Scientist: The target is acyl-CoA thioester hydrolase: MTDQSAPPPVATAQARSRIEWVDTDAAGIYHNSTVTRLVESVEAQLVRERGLDGYFPVAPRVRFEADFEAPLYFGQEVTTTLSVTNLGRSSMTFEFEVWGEEFEGAPRARAARGRYVTVHLDRSGPGPARSTPWPPDWVERLTRR

The starting minibinder is: MSRTMRFRNPETGEEIELVFDDDDDDLNPEALLAAARRPGRNRMFYAFYDPLTGALWVLVEVS

All structures and binding outcomes here are computed predictions, not measurements.

Is changing the binder's Asp24 to Gln, Arg43 to Ile and Leu52 to Ile an upgrade?

Colleague: No, a large predicted downgrade. Originally, Asp24 hydrogen-bonds to target Ser91, Arg43 forms salt bridges with target Glu65 and Asp67, and Leu52 rests against target Pro57 and Arg123. The variant has no reliable placement, and the blame can't be divided.

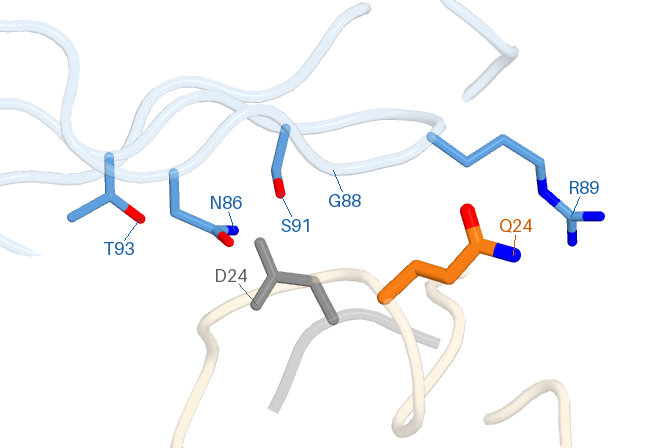
Asp24 to Gln near target Arg89, Ser91 and Thr93, with the old side chain gray, the new one orange and target residues blue. Each close-up shows one of several predicted models, with close polar atoms joined by dashes; the text counts only contacts that most of the models share.

Scientist: Does Asp24 to Lys alone enhance affinity over the start?

Colleague: No, predicted affinity is greatly diminished, again without a dependable bound structure. A positive amine probably can't replace the carboxylate that accepts a hydrogen bond from target Ser91.

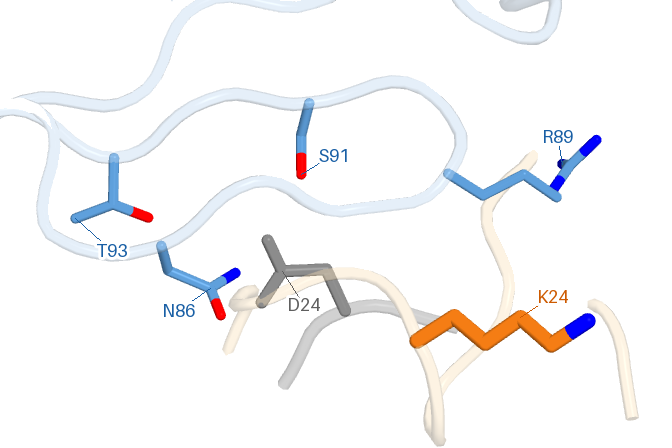
Asp24 to Lys near target Asn86, Arg89, Ser91 and Thr93.

Scientist: Evaluate Ser2 to Pro, Asp23 to Ser and Phe48 to Leu together.

Colleague: Predicted affinity increases greatly, making this the current lead. Neither Pro2 nor Ser23 steadily touches the target. Phe48 lies against target Pro60, Val62 and Leu121, while the smaller leucine keeps only Val62. Binder Leu18 also gains target Val119. The surfaces may fit more closely, but no single mutation can take the credit.

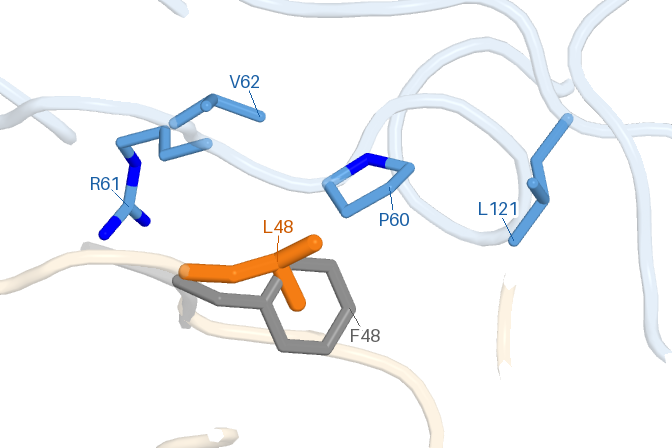
Phe48 to Leu near target Pro60, Val62 and Leu121.

Scientist: What does Leu32 to Phe do to the strength of the complex?

Colleague: It greatly weakens the modelled complex. Either side chain reaches target Arg63 from the binder's helix, but nearby binder Ala35 loses target Arg63 and Glu65, and binder Asn42 loses its backbone bond to target Phe68. The ring may be too bulky.

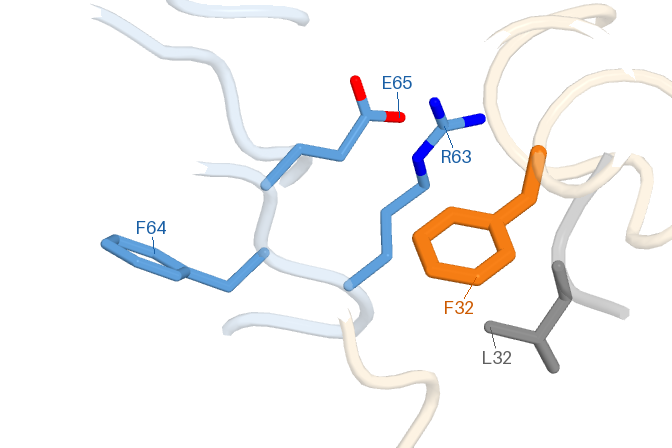
Leu32 to Phe near target Arg63, Phe64 and Glu65.

Scientist: With Trp57 to His, does the binder become less sticky?

Colleague: No, it is predicted to be stickier and becomes the current lead. Neither residue at this strand position steadily touches the target. Binder Pro51 gains target Ala59 and binder Ala35 loses target Arg63, which doesn't clearly explain the improvement.

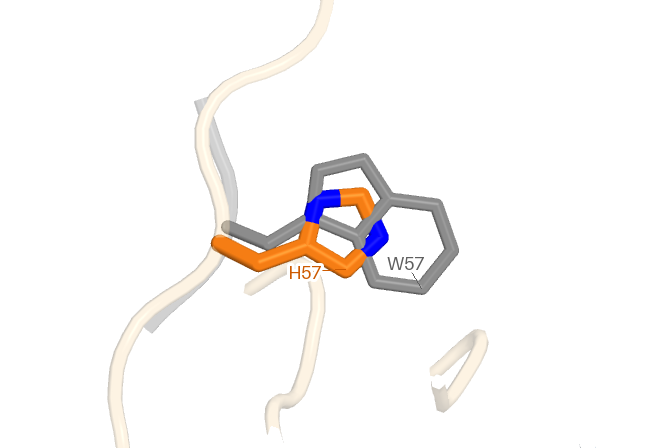
Trp57 to His, with no target residue close enough to draw.

Scientist: Any binding penalty from Tyr46 to Trp?

Colleague: Yes, a heavy predicted penalty. This strand tyrosine hydrogen-bonds to target Arg61, pairs backbones with target Phe64 and nestles against both. Tryptophan holds none of these contacts, perhaps because it is larger and lacks the hydroxyl.

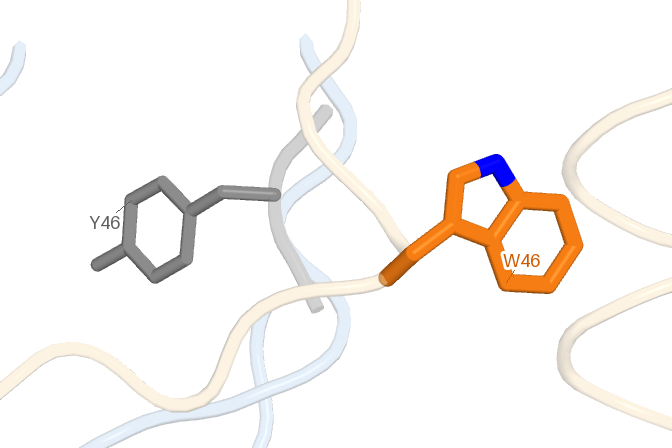
Tyr46 to Trp, with the old binder overlaid on the new pose and no target residue close enough to draw.

Scientist: Is Leu48 to Lys an upgrade?

Colleague: No, a steep predicted downgrade, with no trustworthy placement. In the current lead, this strand leucine covers target Pro60 and Val62. Burying a charge against that nonpolar patch is probably costly.

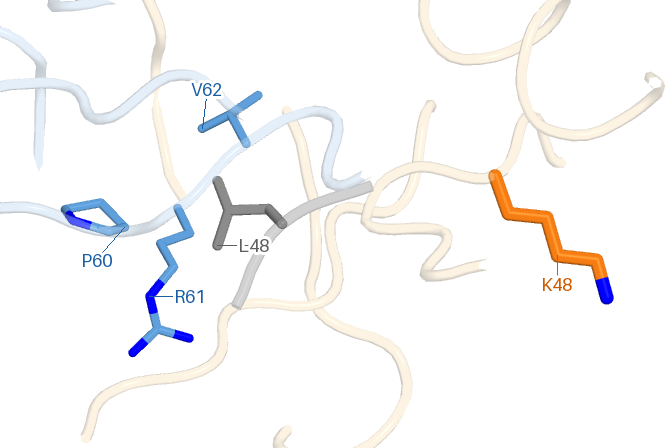
Leu48 to Lys, overlaid on the earlier pose near target Pro60, Arg61 and Val62.

Scientist: Does combining Ser23 to Asp, Ala47 to Leu and Leu48 to Ile enhance affinity?

Colleague: No, computed affinity is much diminished. Ser23 now hydrogen-bonds to the backbone of target Arg89, and aspartate loses that link. Leu47 preserves the backbone bond to target Arg63, while Ile48 keeps target Val62 but loses Pro60. Any of the three could be responsible.

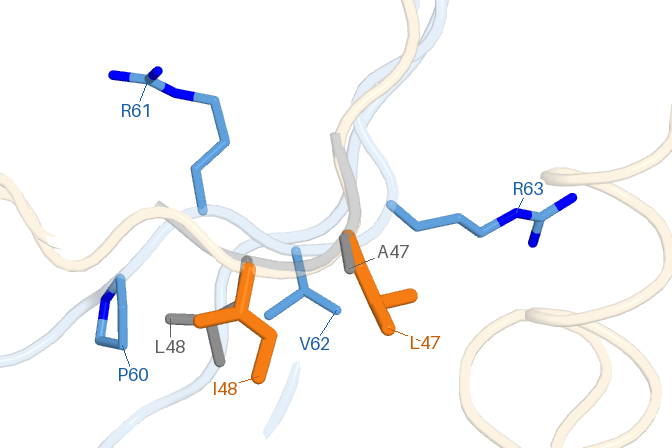
Leu48 to Ile and Ala47 to Leu near target Pro60 through Arg63.

Scientist: Evaluate the effect of Ala31 to Trp.

Colleague: Predicted affinity decreases sharply. This helix alanine touches target Arg63, and tryptophan adds Glu65. However, binder Ala35 loses that same glutamate, and binder Asn42 loses its backbone bond to target Phe68. Extra bulk seems to displace neighboring contacts.

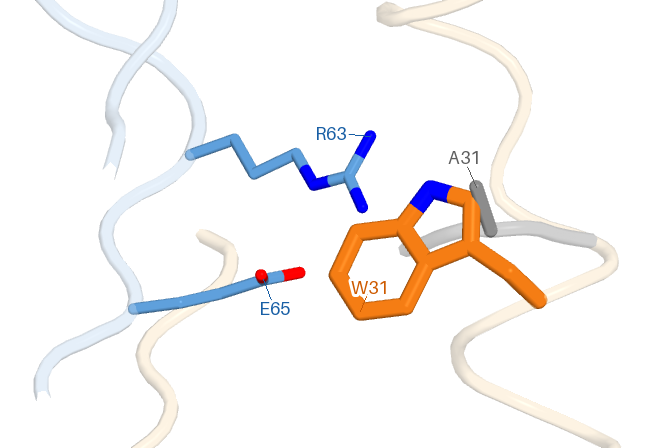
Ala31 to Trp near target Arg63 and Glu65.

Scientist: What does Leu52 to Asp do to the complex?

Colleague: It severely weakens predicted binding, leaving no credible pose. This loop leucine leans on target Arg123. An acid could in principle pair with arginine, but the position may depend on nonpolar contact with arginine's carbon chain.

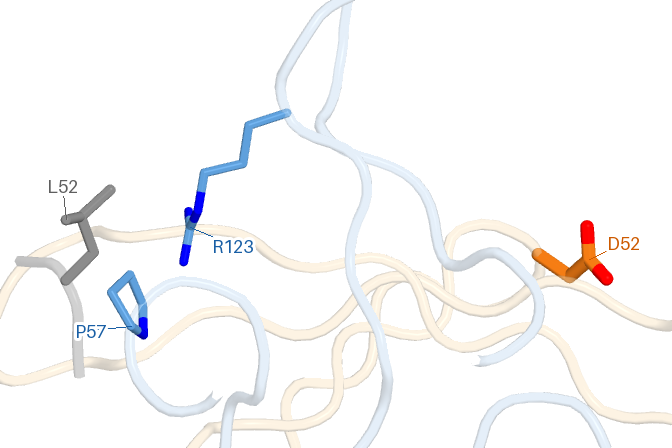
Leu52 to Asp, overlaid on the earlier pose near target Pro57 and Arg123.

Scientist: Does Arg38 to Lys make the binder less sticky?

Colleague: No, about equally sticky in the prediction, so the current lead stays. Both loop residues are positive and only graze target Glu65.

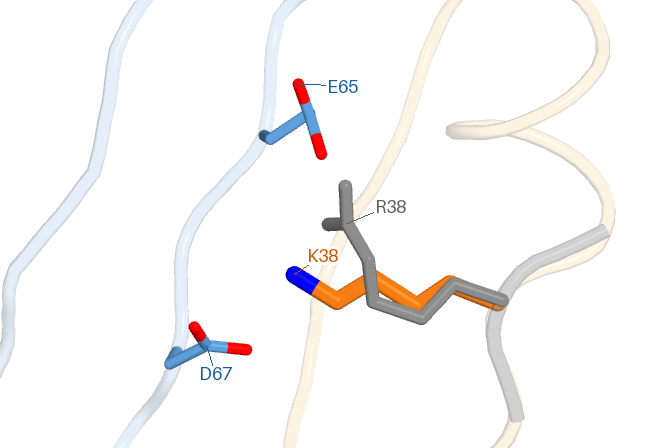
Arg38 to Lys near target Glu65 and Asp67.

Scientist: Any penalty from Leu52 to Phe?

Colleague: Yes, a large computed penalty. The ring meets target Pro57 instead of Arg123, and binder Leu18 and Leu27 both lose target Val62. Taken with the aspartate variant, this suggests that shape matters here as well as nonpolar character.

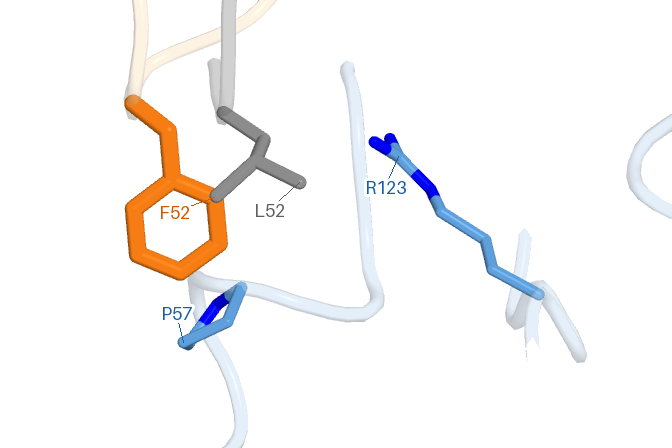
Leu52 to Phe near target Pro57 and Arg123.

Scientist: Is Arg43 to Phe an upgrade?

Colleague: No, a major predicted downgrade. This strand position trades salt bridges with target Glu65 and Asp67 for contact with target Phe64, and the neighboring backbone pairing shifts. The positive charge may help keep the strands aligned.

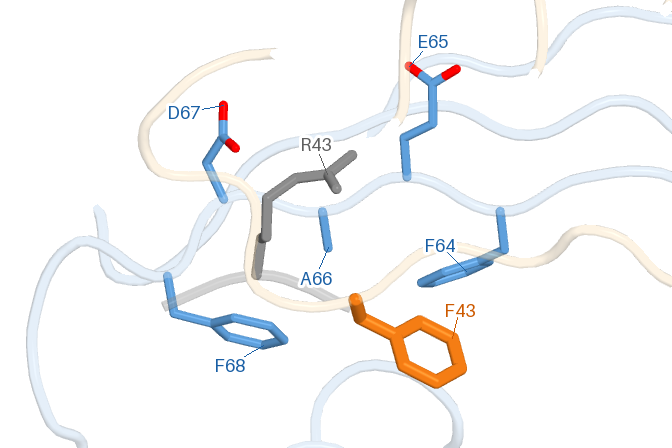
Arg43 to Phe near target Phe64 through Phe68.

Scientist: Does Asp24 to Glu enhance affinity over the current lead?

Colleague: Yes, predicted affinity is enhanced, and the mutation is kept. Asp24 hydrogen-bonds to the target backbone at Arg89, Ser90 and Ser91. The longer glutamate makes a salt bridge and a backbone bond with Arg89, while binder Asp25 picks up bonds to that target loop. A preference for negative charge here would also fit the lysine result.

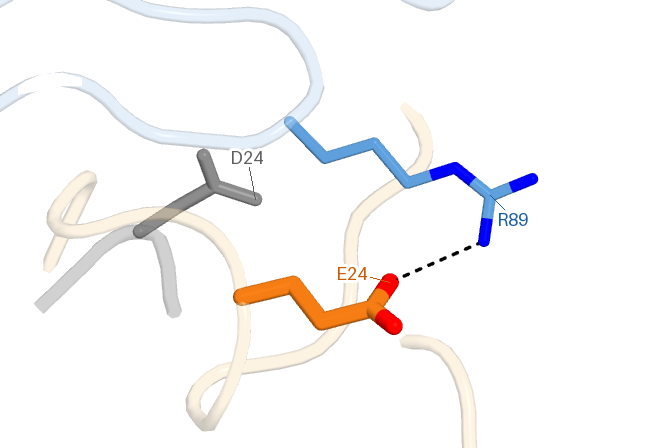
Asp24 to Glu near target Arg89, with the old binder overlaid on the new pose.

Scientist: Evaluate the effect of Glu15 to Asp.

Colleague: There is no discernible effect on predicted affinity, so Glu15 stays. Both acids touch target Pro128 from the binder's strand, so length seems to matter little.

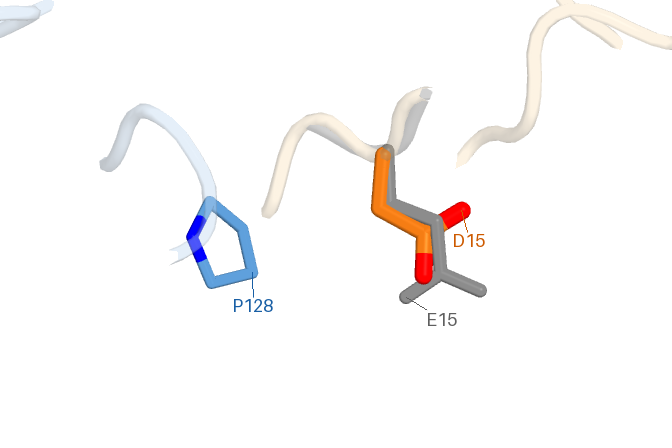
Glu15 to Asp near target Pro128.

Scientist: What does Asp25 to Tyr do to the strength of the complex?

Colleague: It greatly weakens the modelled complex. Asp25 now hydrogen-bonds along the target backbone from Arg89 to Ser91, and to Ser91's side chain. Tyrosine gives up this network and lies against target Asn86. That loop apparently suits a compact carboxylate.

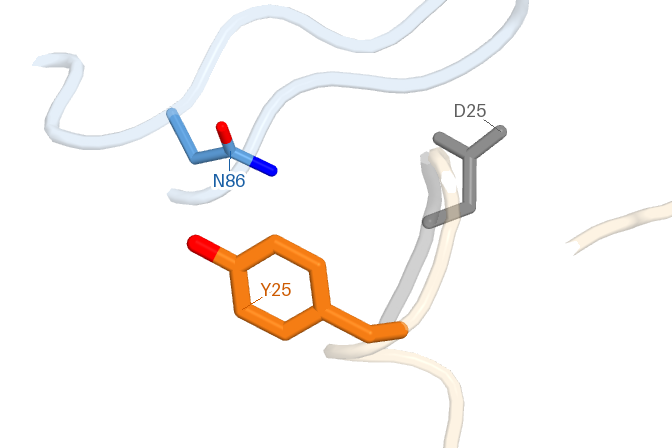
Asp25 to Tyr near target Asn86, with the old binder overlaid on the new pose.

Scientist: On the current lead, does Leu32 to Phe make the binder less sticky?

Colleague: Yes, predicted to be less sticky, though the drop is milder than before. Position 32 still meets target Arg63, but binder Ala31 loses it, again suggesting crowding.

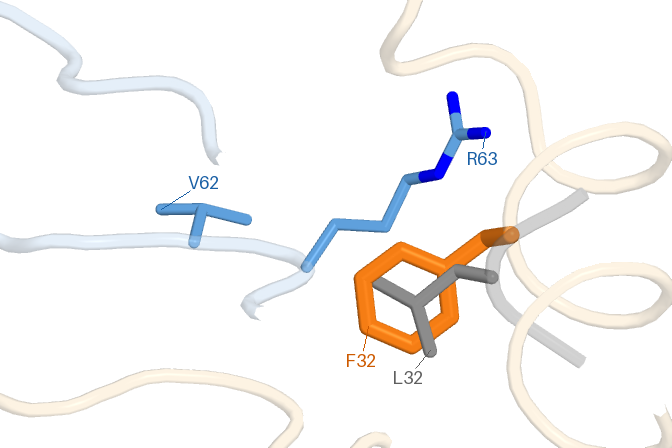
Leu32 to Phe near target Val62 and Arg63.

Scientist: Any penalty from Leu18 to Arg, Leu27 to Val and Ala31 to Ser?

Colleague: Yes, a severe predicted penalty, with no reliable complex. The original residues touch target Val119, Val117 and Arg63, respectively. Adding charge and polarity while trimming a leucine may spoil that packing, though the effects can't be separated.

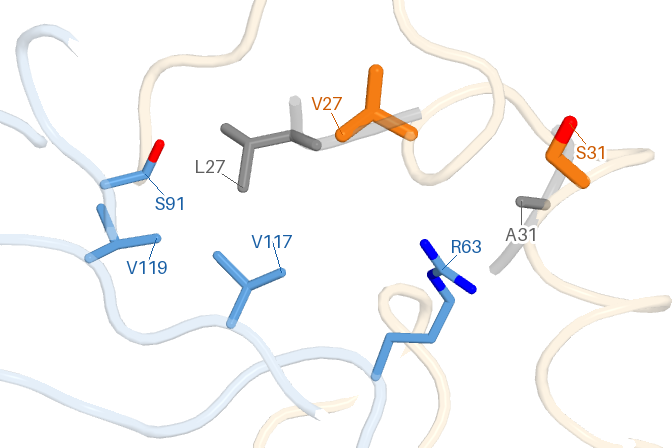
Leu27 to Val and Ala31 to Ser, overlaid on the earlier pose near target Arg63, Val117 and Val119.

Scientist: Is combining Ile16 to Glu, Leu32 to Tyr and Phe45 to Arg an upgrade?

Colleague: No, a large predicted downgrade. Position 16 swaps contact with target Leu121 for a salt bridge to Arg123. Positions 32 and 45 both leave target Arg63, with Arg45 bonding to the backbone of target Phe64. Binder Glu17 also loses its pairing with target Ala129 and Ser131. No one mutation is isolated as the cause.

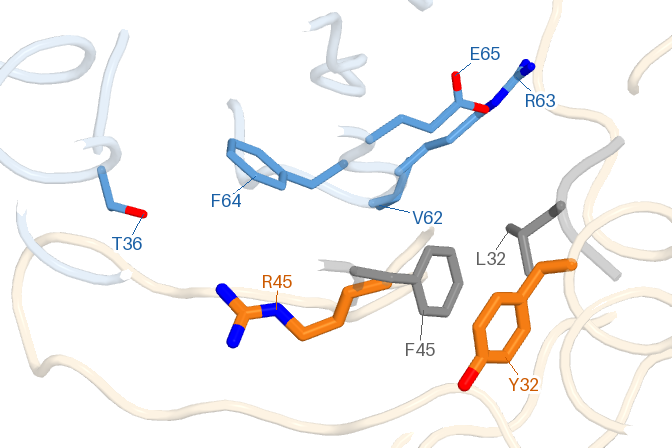
Phe45 to Arg and Leu32 to Tyr near target Thr36 and Val62 through Glu65.

Scientist: Which design is best overall?

Colleague: The one carrying Ser2 to Pro, Asp23 to Ser, Asp24 to Glu, Phe48 to Leu and Trp57 to His. It is predicted to bind far better than the start, with a confidently modelled interface.

Its sequence is: MPRTMRFRNPETGEEIELVFDDSEDDLNPEALLAAARRPGRNRMFYALYDPLTGALHVLVEVS

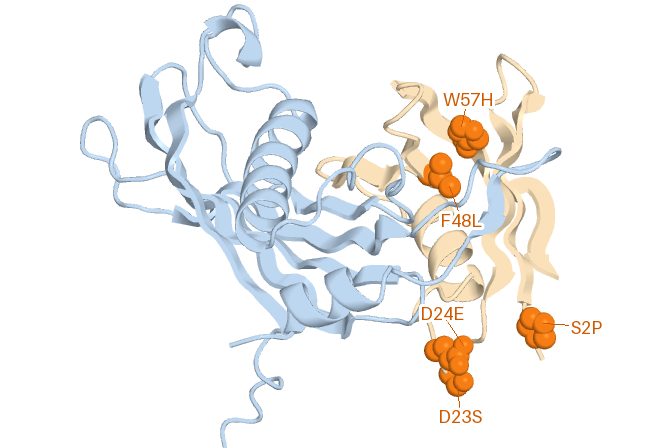
The final complex, with the target pale blue, the binder pale orange and side chains that differ from the start as orange spheres.

Scientist: What does this target want from a binder?

Colleague: The predictions favor backbone pairing along two target stretches: Arg61 to Phe68, met by binder Asn42 through Tyr49, and Ala129 to Ser131, met by binder Glu17. Along the first, they favor a positive Arg43 facing the target's acids, Tyr46 against target Arg61 and Phe64, and a nonpolar Leu48 over target Pro60 and Val62.

They also favor acids at binder positions 24 and 25 for the target's Arg89 loop, and leucine at 52 beside target Pro57 and Arg123. Binder Leu18 and Leu27 cover target valines, although neither is tested alone.

They disfavor bulky rings at binder positions 25, 31, 32 and 52, tryptophan at 46, phenylalanine at 43, lysine at 24 or 48, and aspartate at 52.